# Recognition of a DUF3168 domain-containing protein by a minibinder

The target is a DUF3168 domain-containing protein.

Target sequence: MTGRQAFAHDAVLALASDGDDRVPGGEITVALCGSWSHEPPCPLAPHHTGARRSGAELTLRLLFAAAPGDEARVRALIEEALARGEGADPNGVRTSWRLLRAGPSPVRPEERDHAEHLLRS

Starting binder: MKFIILEIYPLGNYAFVYARRVDENGEYLEIKRLPVDGLKKNPEEYVEYVLEELGLENLDYEVEAEIHVR

The two are predicted to dock like this:
């Protein structure tokens, strides 16, 4: 376990109030884990995506586990997926959004149990 | 009222899982990809596994699960 650490990443998106709030987090999972055809469950970074809607803004918070040398790559993949501004639900229905801001943040004390679970994944 | 809606989409060897938690603080969505093993054999046990993986087990929430084949 000395090789992996837990990290957090925040993002805010503009997403129409009828837009599908599941889709941006799904695109992050595809970016980090690949499609269902990939051998490992999440070869780059085990992670958990939370989302909360407030009006036309969707706030995302990711917790991910990665070796410190992979941290920058994982963050770049998250931001690249969000910057593309579009994705699909599991049935192929498309949703668009605009990335307003994103950046690293510290893992919070109340997230410690979640972070430890990710490290064991 | 406190409830969790799980939407489970099996896709090959994995499932994309969306958990929508609604409580007095509002609505919170969690997204995770999990192994699909066990879903067909015992869907109720799989739902319990999903809740555990999301850290939602043993909470005072009513749970509804929707399994979306293909």
């Amino acid at each position: 376990m000395t090789g992996r650490q837990a990290f957090a990443h925040d993002a805010v998106l503009a997403l129409a109030s009828d837009g599908d709030d599941r889709v941006p987090g799904g695109e992050i999972t595809v970016a980090l884990c690949g499609s269902w055809s990939h051998e490992p469950p999440c070869p780059l970074a085990p992670h958990h995506t939370g989302a909360r809607r407030s009006g036309a803004e969707l706030t995302l918070r990711l917790l991910f586990a990665a070796a410190p040398g992979d941290e920058a790559r994982v963050r770049a993949l998250i931001e690249e997926a969000l910057a593309r501004g579009e994705g699909a639900d599991p049935n192929g229905v498309r949703t668009s959004w605009r990335l307003l801001r994103a950046g690293p943040s510290p893992v919070r004390p109340e997230e410690r149990d979640h972070a430890e679970h990710l490290l064991r994944s | 009222m406190k409830f969790i809606i799980l939407e489970i989409y099996p896709l090959g060897n994995y499932a994309f899982v969306y958990a929508r938690r609604v409580d007095e603080n509002g609505e919170y969505l969690e997204i995770k990809r999990l192994p699909v093993d066990g879903l067909k054999k015992n869907p109720e046990e799989y739902v319990e596994y999903v809740l555990e993986e999301l850290g939602l087990e043993n909470l005072d929430y009513e749970v509804e699960a929707e399994i979306h084949v293909r």

All structures and outcomes here are computed predictions, with no binding measurements behind them.

## Round 1: Y9->H, L29->V, I31->L

On the binder's first strand, Y9 hydrogen-bonds to target R22 and touches P90. On its third, L29 and I31 lie against target R22 and pair backbone to backbone with target A51 and T49, respectively.

Per the model, these replacements probably impair recognition severely, so the starting design remains the baseline. No reliable pose emerges; the reshaped side chains may disturb the strand pairing.

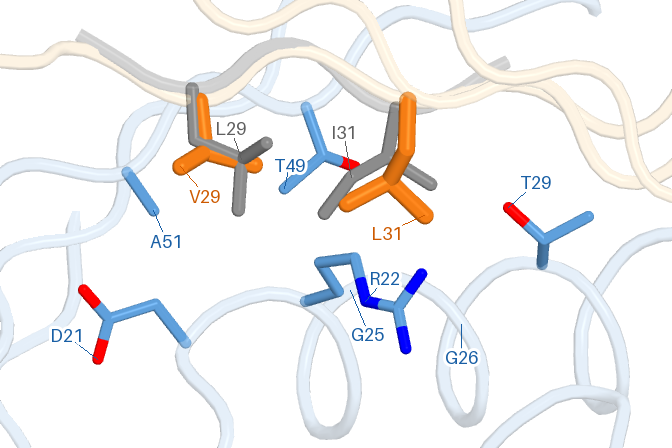
I31->L and L29->V near target R22, T49 and A51, with old side chains gray, new ones orange and target residues blue. In every panel, a dashed line is a polar contact in that particular model; the text goes by what most predictions agree on, which may be fewer bonds.

## Round 2: L54->E

L54, in the binder's helix, hydrogen-bonds through its backbone to target H114.

The prediction, in brief, is much worse, with no dependable placement. Glutamate could make the same backbone bond, so the loss may lie in leucine's nonpolar packing, perhaps within the binder.

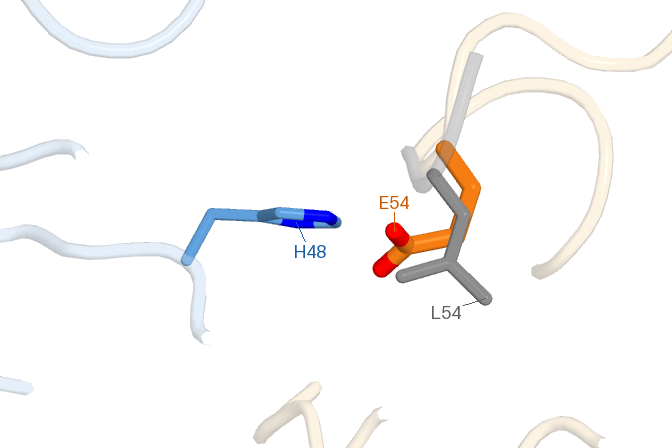
L54->E near target H48, overlaid on the baseline pose.

## Round 3: R20->K, Y28->V, L29->I, I31->L

Binder R20, on the second strand, forms a salt bridge with target D21. Binder Y28 covers target G50, A51 and R52, beside the pairing residues L29 and I31.

The modelled interface is plausibly far less stable, and no clear pose survives. Preserving charge or hydrophobicity seems insufficient, though no single replacement can be blamed.

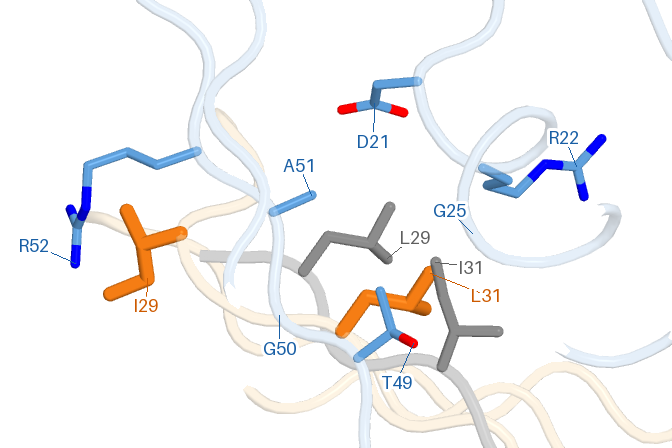
I31->L and L29->I near target R22, T49 and A51, overlaid on the baseline pose.

## Round 4: Y14->F, E30->K, I31->F

Binder Y14, on the second strand, hydrogen-bonds to the backbone of target H38. Binder E30 bonds to target H48, while I31 rests against target R22, G25 and T49.

The model suggests that recognition suffers greatly, leaving the pose unresolved. Phenylalanine lacks Y14's hydroxyl and, at position 31, may crowd the target helix.

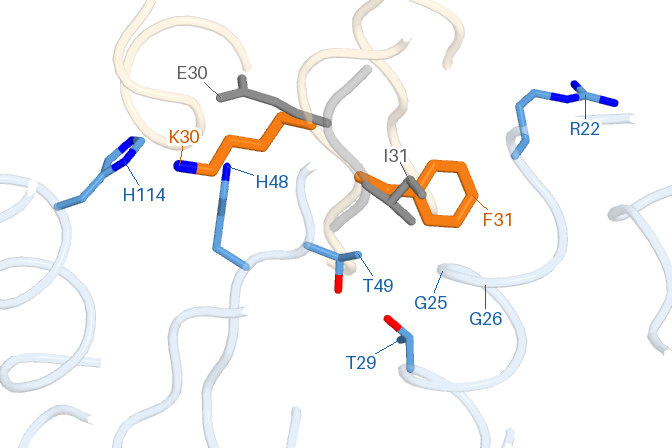
I31->F and E30->K near target G25, H48 and T49, overlaid on the baseline pose.

## Round 5: F16->L

F16, on the binder's second strand, lies against T29 and V30 of a target helix.

In a word, the prediction is better, and this becomes the baseline. L16 meets target W36 instead; a smaller, more flexible hydrophobic group may fit more easily here.

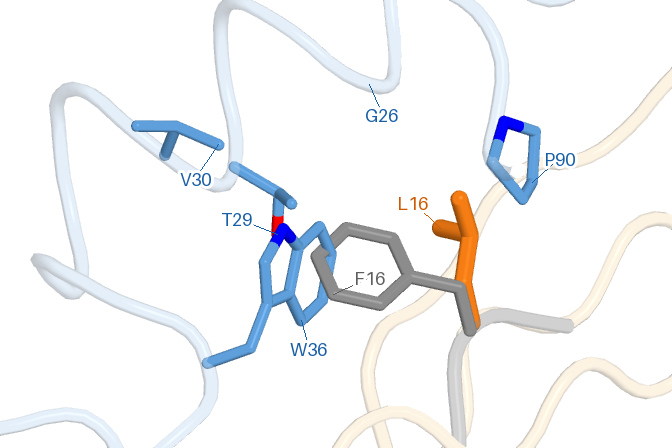
F16->L beside target T29, V30 and W36.

## Round 6: Y14->M, Y18->F, L54->E

Binder Y14 now contacts target E39 and P40. Further along that strand, Y18 rests on target R22 and P90, while the helix residue L54 grazes target H48 and H114.

The computed interface is plausibly much less stable and has no settled geometry. L54->E, already unfavorable alone, could account for this.

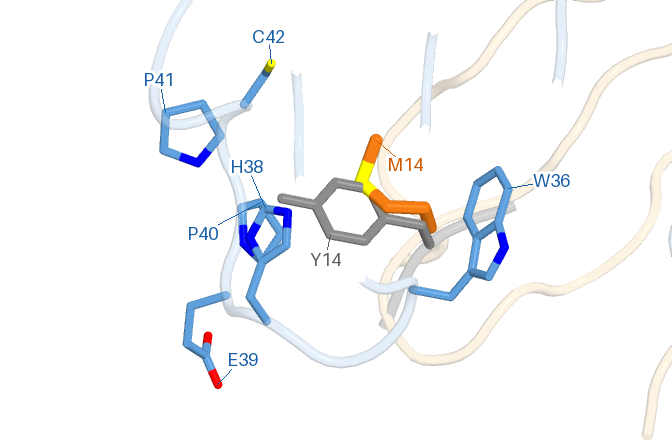
Y14->M near target E39 and P40, overlaid on the baseline pose.

## Round 7: E7->I, L29->I, I31->L

Binder E7, on the first strand, forms a salt bridge with target R22; L29 and I31 pair with the target strand.

Per the model, recognition probably deteriorates sharply, and the binder cannot be placed reliably. Isoleucine cannot form the salt bridge, and I31->L again accompanies a loss, although it is not isolated.

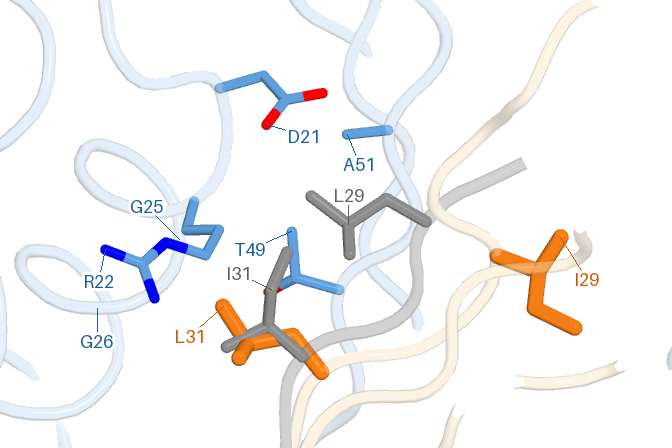
I31->L and L29->I near target G25, T49 and A51, overlaid on the baseline pose.

## Round 8: V36->T

V36 sits in a binder loop without lasting target contact.

The predicted effect is roughly neutral, and the baseline keeps valine. T36 also stays clear of the target, which probably explains the tolerance.

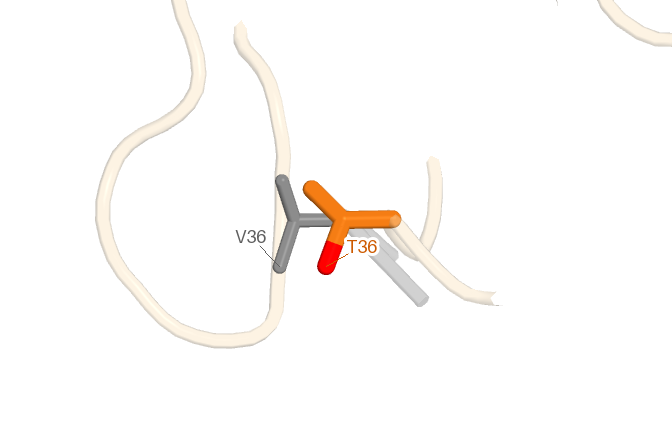
V36->T, with no target residue near enough to draw.

## Round 9: L11->Y, E30->Y, R33->P

L11, on the binder's first strand, touches target W36. On the third, E30 touches target H48, and R33 lies across target T29, C33 and W36.

The modelled interface is plausibly more stable, and all three replacements enter the baseline. Y11 retains target W36 and adds packing and a hydrogen bond with P90. Y30 only brushes target T49, while binder K32 takes up target H48. P33 nestles among target T29, C33, C42 and H47. Its compact ring may suit that patch, but Y11 could equally explain the gain.

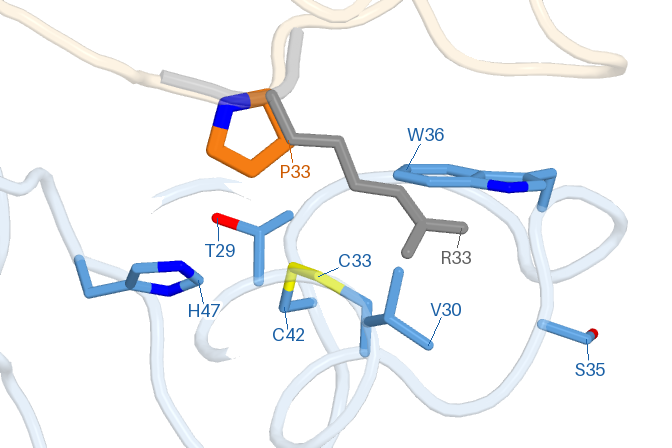
R33->P among target T29, C33, C42 and H47.

## Round 10: E7->F, Y11->M, Y14->H, L16->F

Binder E7 pairs with target R22, Y11 engages target W36 and P90, and Y14 touches target W36, H38 and P40. Binder L16 now only skims target T29 and W36.

The model indicates probably much poorer recognition. F7 loses steady contact, M11 keeps only target W36, H14 meets target P40 and P41, and F16 meets target W36 and P90. The bridge from binder R20 to target D21 also disappears, among other contacts, and losing both ion pairs may outweigh the new packing.

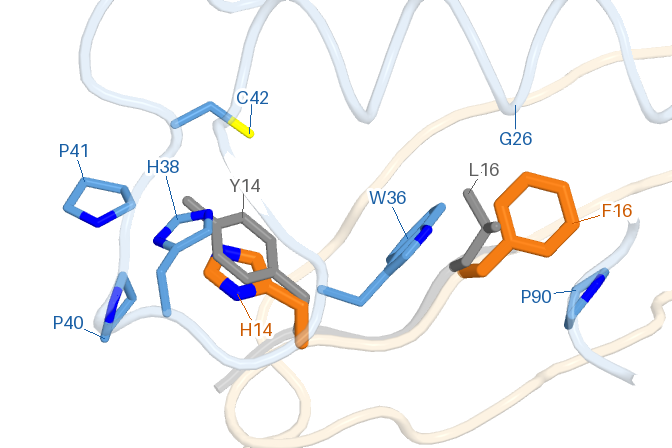
Y14->H and L16->F near target W36, P40, P41 and P90.

## Round 11: P10->V, I31->T, E52->K, R70->Q

Binder P10 (first strand) and E52 (helix) lack steady target contacts. I31 touches target G25 and pairs with T49, and the terminal R70 hydrogen-bonds to the backbone of target P90.

The computed verdict is better, and all four are carried forward. T31 keeps the G25 contact and backbone pairing, Q70 keeps its bond, and V10 and K52 remain unengaged. Binder Y11 loses its contacts, so the interface does not explain the gain. Threonine may be tolerated because, like isoleucine, it is beta-branched and favors strands.

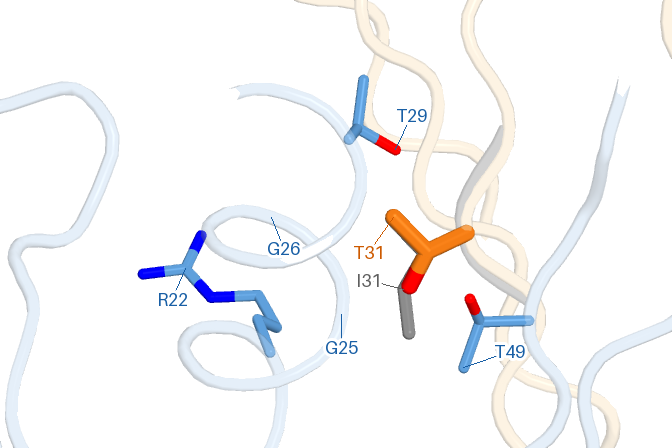
I31->T beside target G25 and T49.

## Round 12: L6->M, E24->D, L54->E

Binder L6 (first strand) and E24 (loop) have no regular target partners; L54 grazes target H114.

The predicted interface is plausibly far less stable. E54 hydrogen-bonds to target H48 and H114, but binder Y9, Y14 and R20 lose interactions with target R22, P40 and D21, respectively. New bonds at one edge may come at the expense of the overall fit.

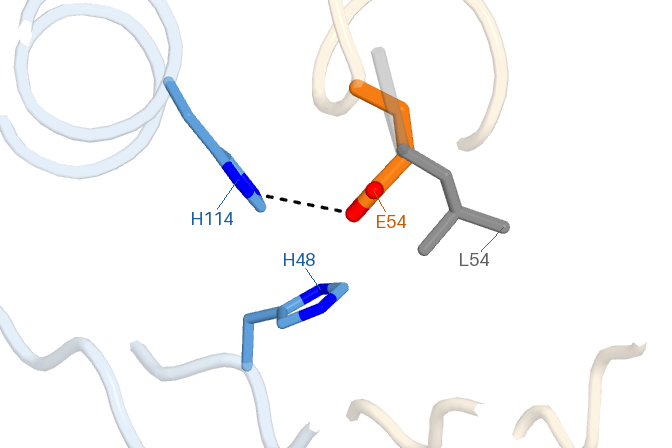
L54->E beside target H48 and H114.

## Round 13: Y18->F, Y28->K, G55->E

Binder Y18 rests on target R22 and P90, Y28 covers target G50 through R52, and the loop residue G55 brushes target H114.

Per the model, these replacements probably impair recognition. F18 keeps both partners and E55 bonds to the backbone of target H114, but K28 scarcely reaches target A51. Losing the broad aromatic face at position 28 is a likely cause.

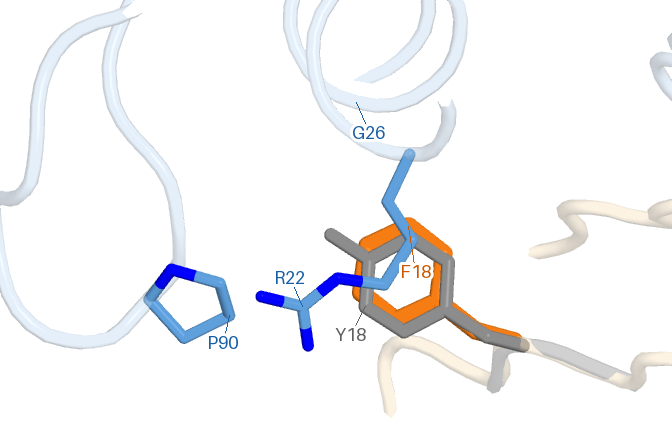
Y18->F beside target R22, G26 and P90.

## Round 14: L29->K

Binder L29 lies against target D21 and R22 while pairing with A51.

The prediction, in short, is much worse, with no trustworthy pose. Although target D21 offers an opposite charge, R22 may repel lysine. The earlier losses involving valine and isoleucine hint that leucine's shape matters too.

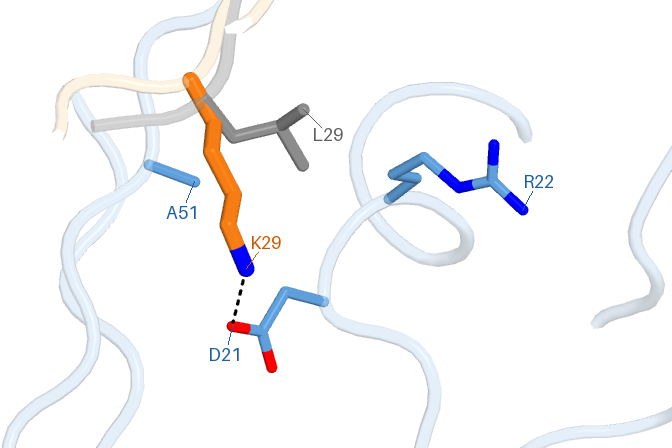
L29->K near target D21, R22 and A51.

## Round 15: R20->Y, E53->F, L54->W

Binder R20 bridges to target D21. In the binder's helix, E53 hydrogen-bonds to target H117, and L54 lightly touches target H114.

The modelled interface is plausibly much weaker, and its arrangement is uncertain. The aromatics remove two charged partners and may be too bulky here.

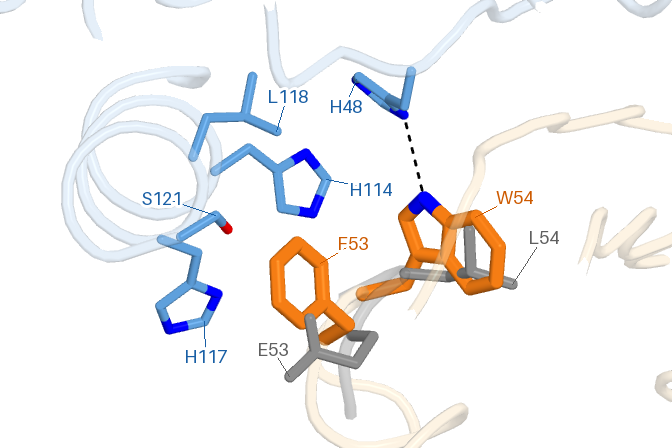
E53->F and L54->W near target H48, H114 and H117.

## Round 16: Y14->I, Y18->L, N25->K

Binder Y14 rests on target P40, Y18 on target R22 and P90, and the loop residue N25 skims target R52.

The model suggests severely impaired recognition, without a convincing pose. Aliphatic groups may cover the prolines less well than rings do, and K25 may repel target R52.

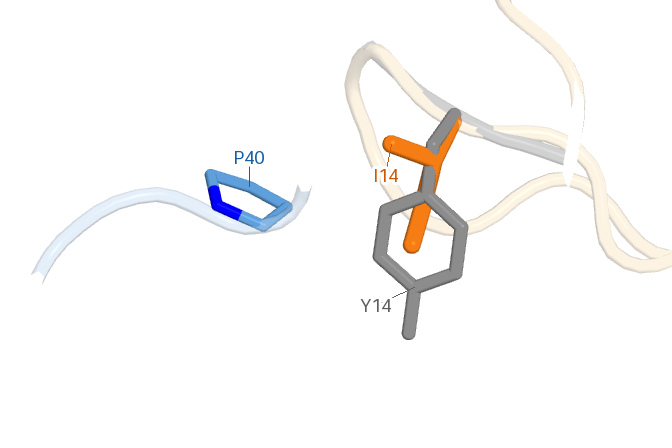
Y14->I near target P40, overlaid on the baseline pose.

## The resulting design

The best design comes from round 11 and is predicted to be far better than the start. It carries P10->V, L11->Y, F16->L, E30->Y, I31->T, R33->P, E52->K and R70->Q.

Final binder: MKFIILEIYVYGNYALVYARRVDENGEYLYTKPLPVDGLKKNPEEYVEYVLKELGLENLDYEVEAEIHVQ

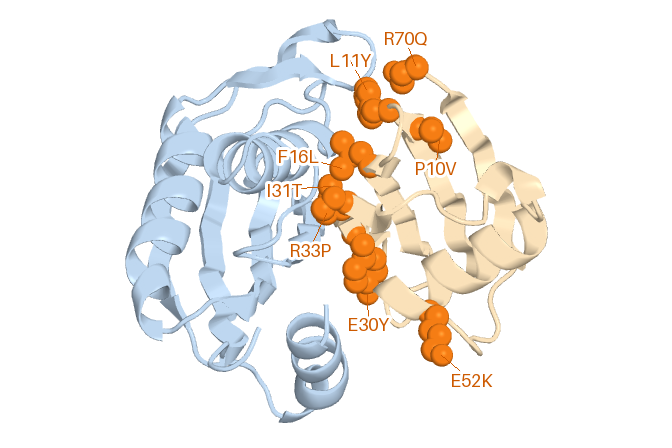
The final complex, with the target pale blue, the binder pale orange and side chains that differ from the start as orange spheres.

## What the target wants

The predictions favor a binder strand that pairs with target A51 and T49 through positions 29 and 31. Leucine suits 29, and beta-branched threonine or isoleucine appears to suit 31. Flanking them, aromatic Y28 covers the target strand and compact P33 meets target T29 and H47.

They also favor complementary charges, with binder E7 facing target R22 and binder R20 facing target D21. Binder tyrosines 9 and 18 engage target R22 and P90, Y14 covers target P40, and E53 bonds to target H117. At position 16, leucine is preferred to phenylalanine.

The clearest replacements to avoid are L29->K and L54->E, each predicted to be very costly alone. Removing the salt bridges, replacing the interface tyrosines, or putting leucine or phenylalanine at 31 also looks unfavorable, though that evidence comes only from combined replacements.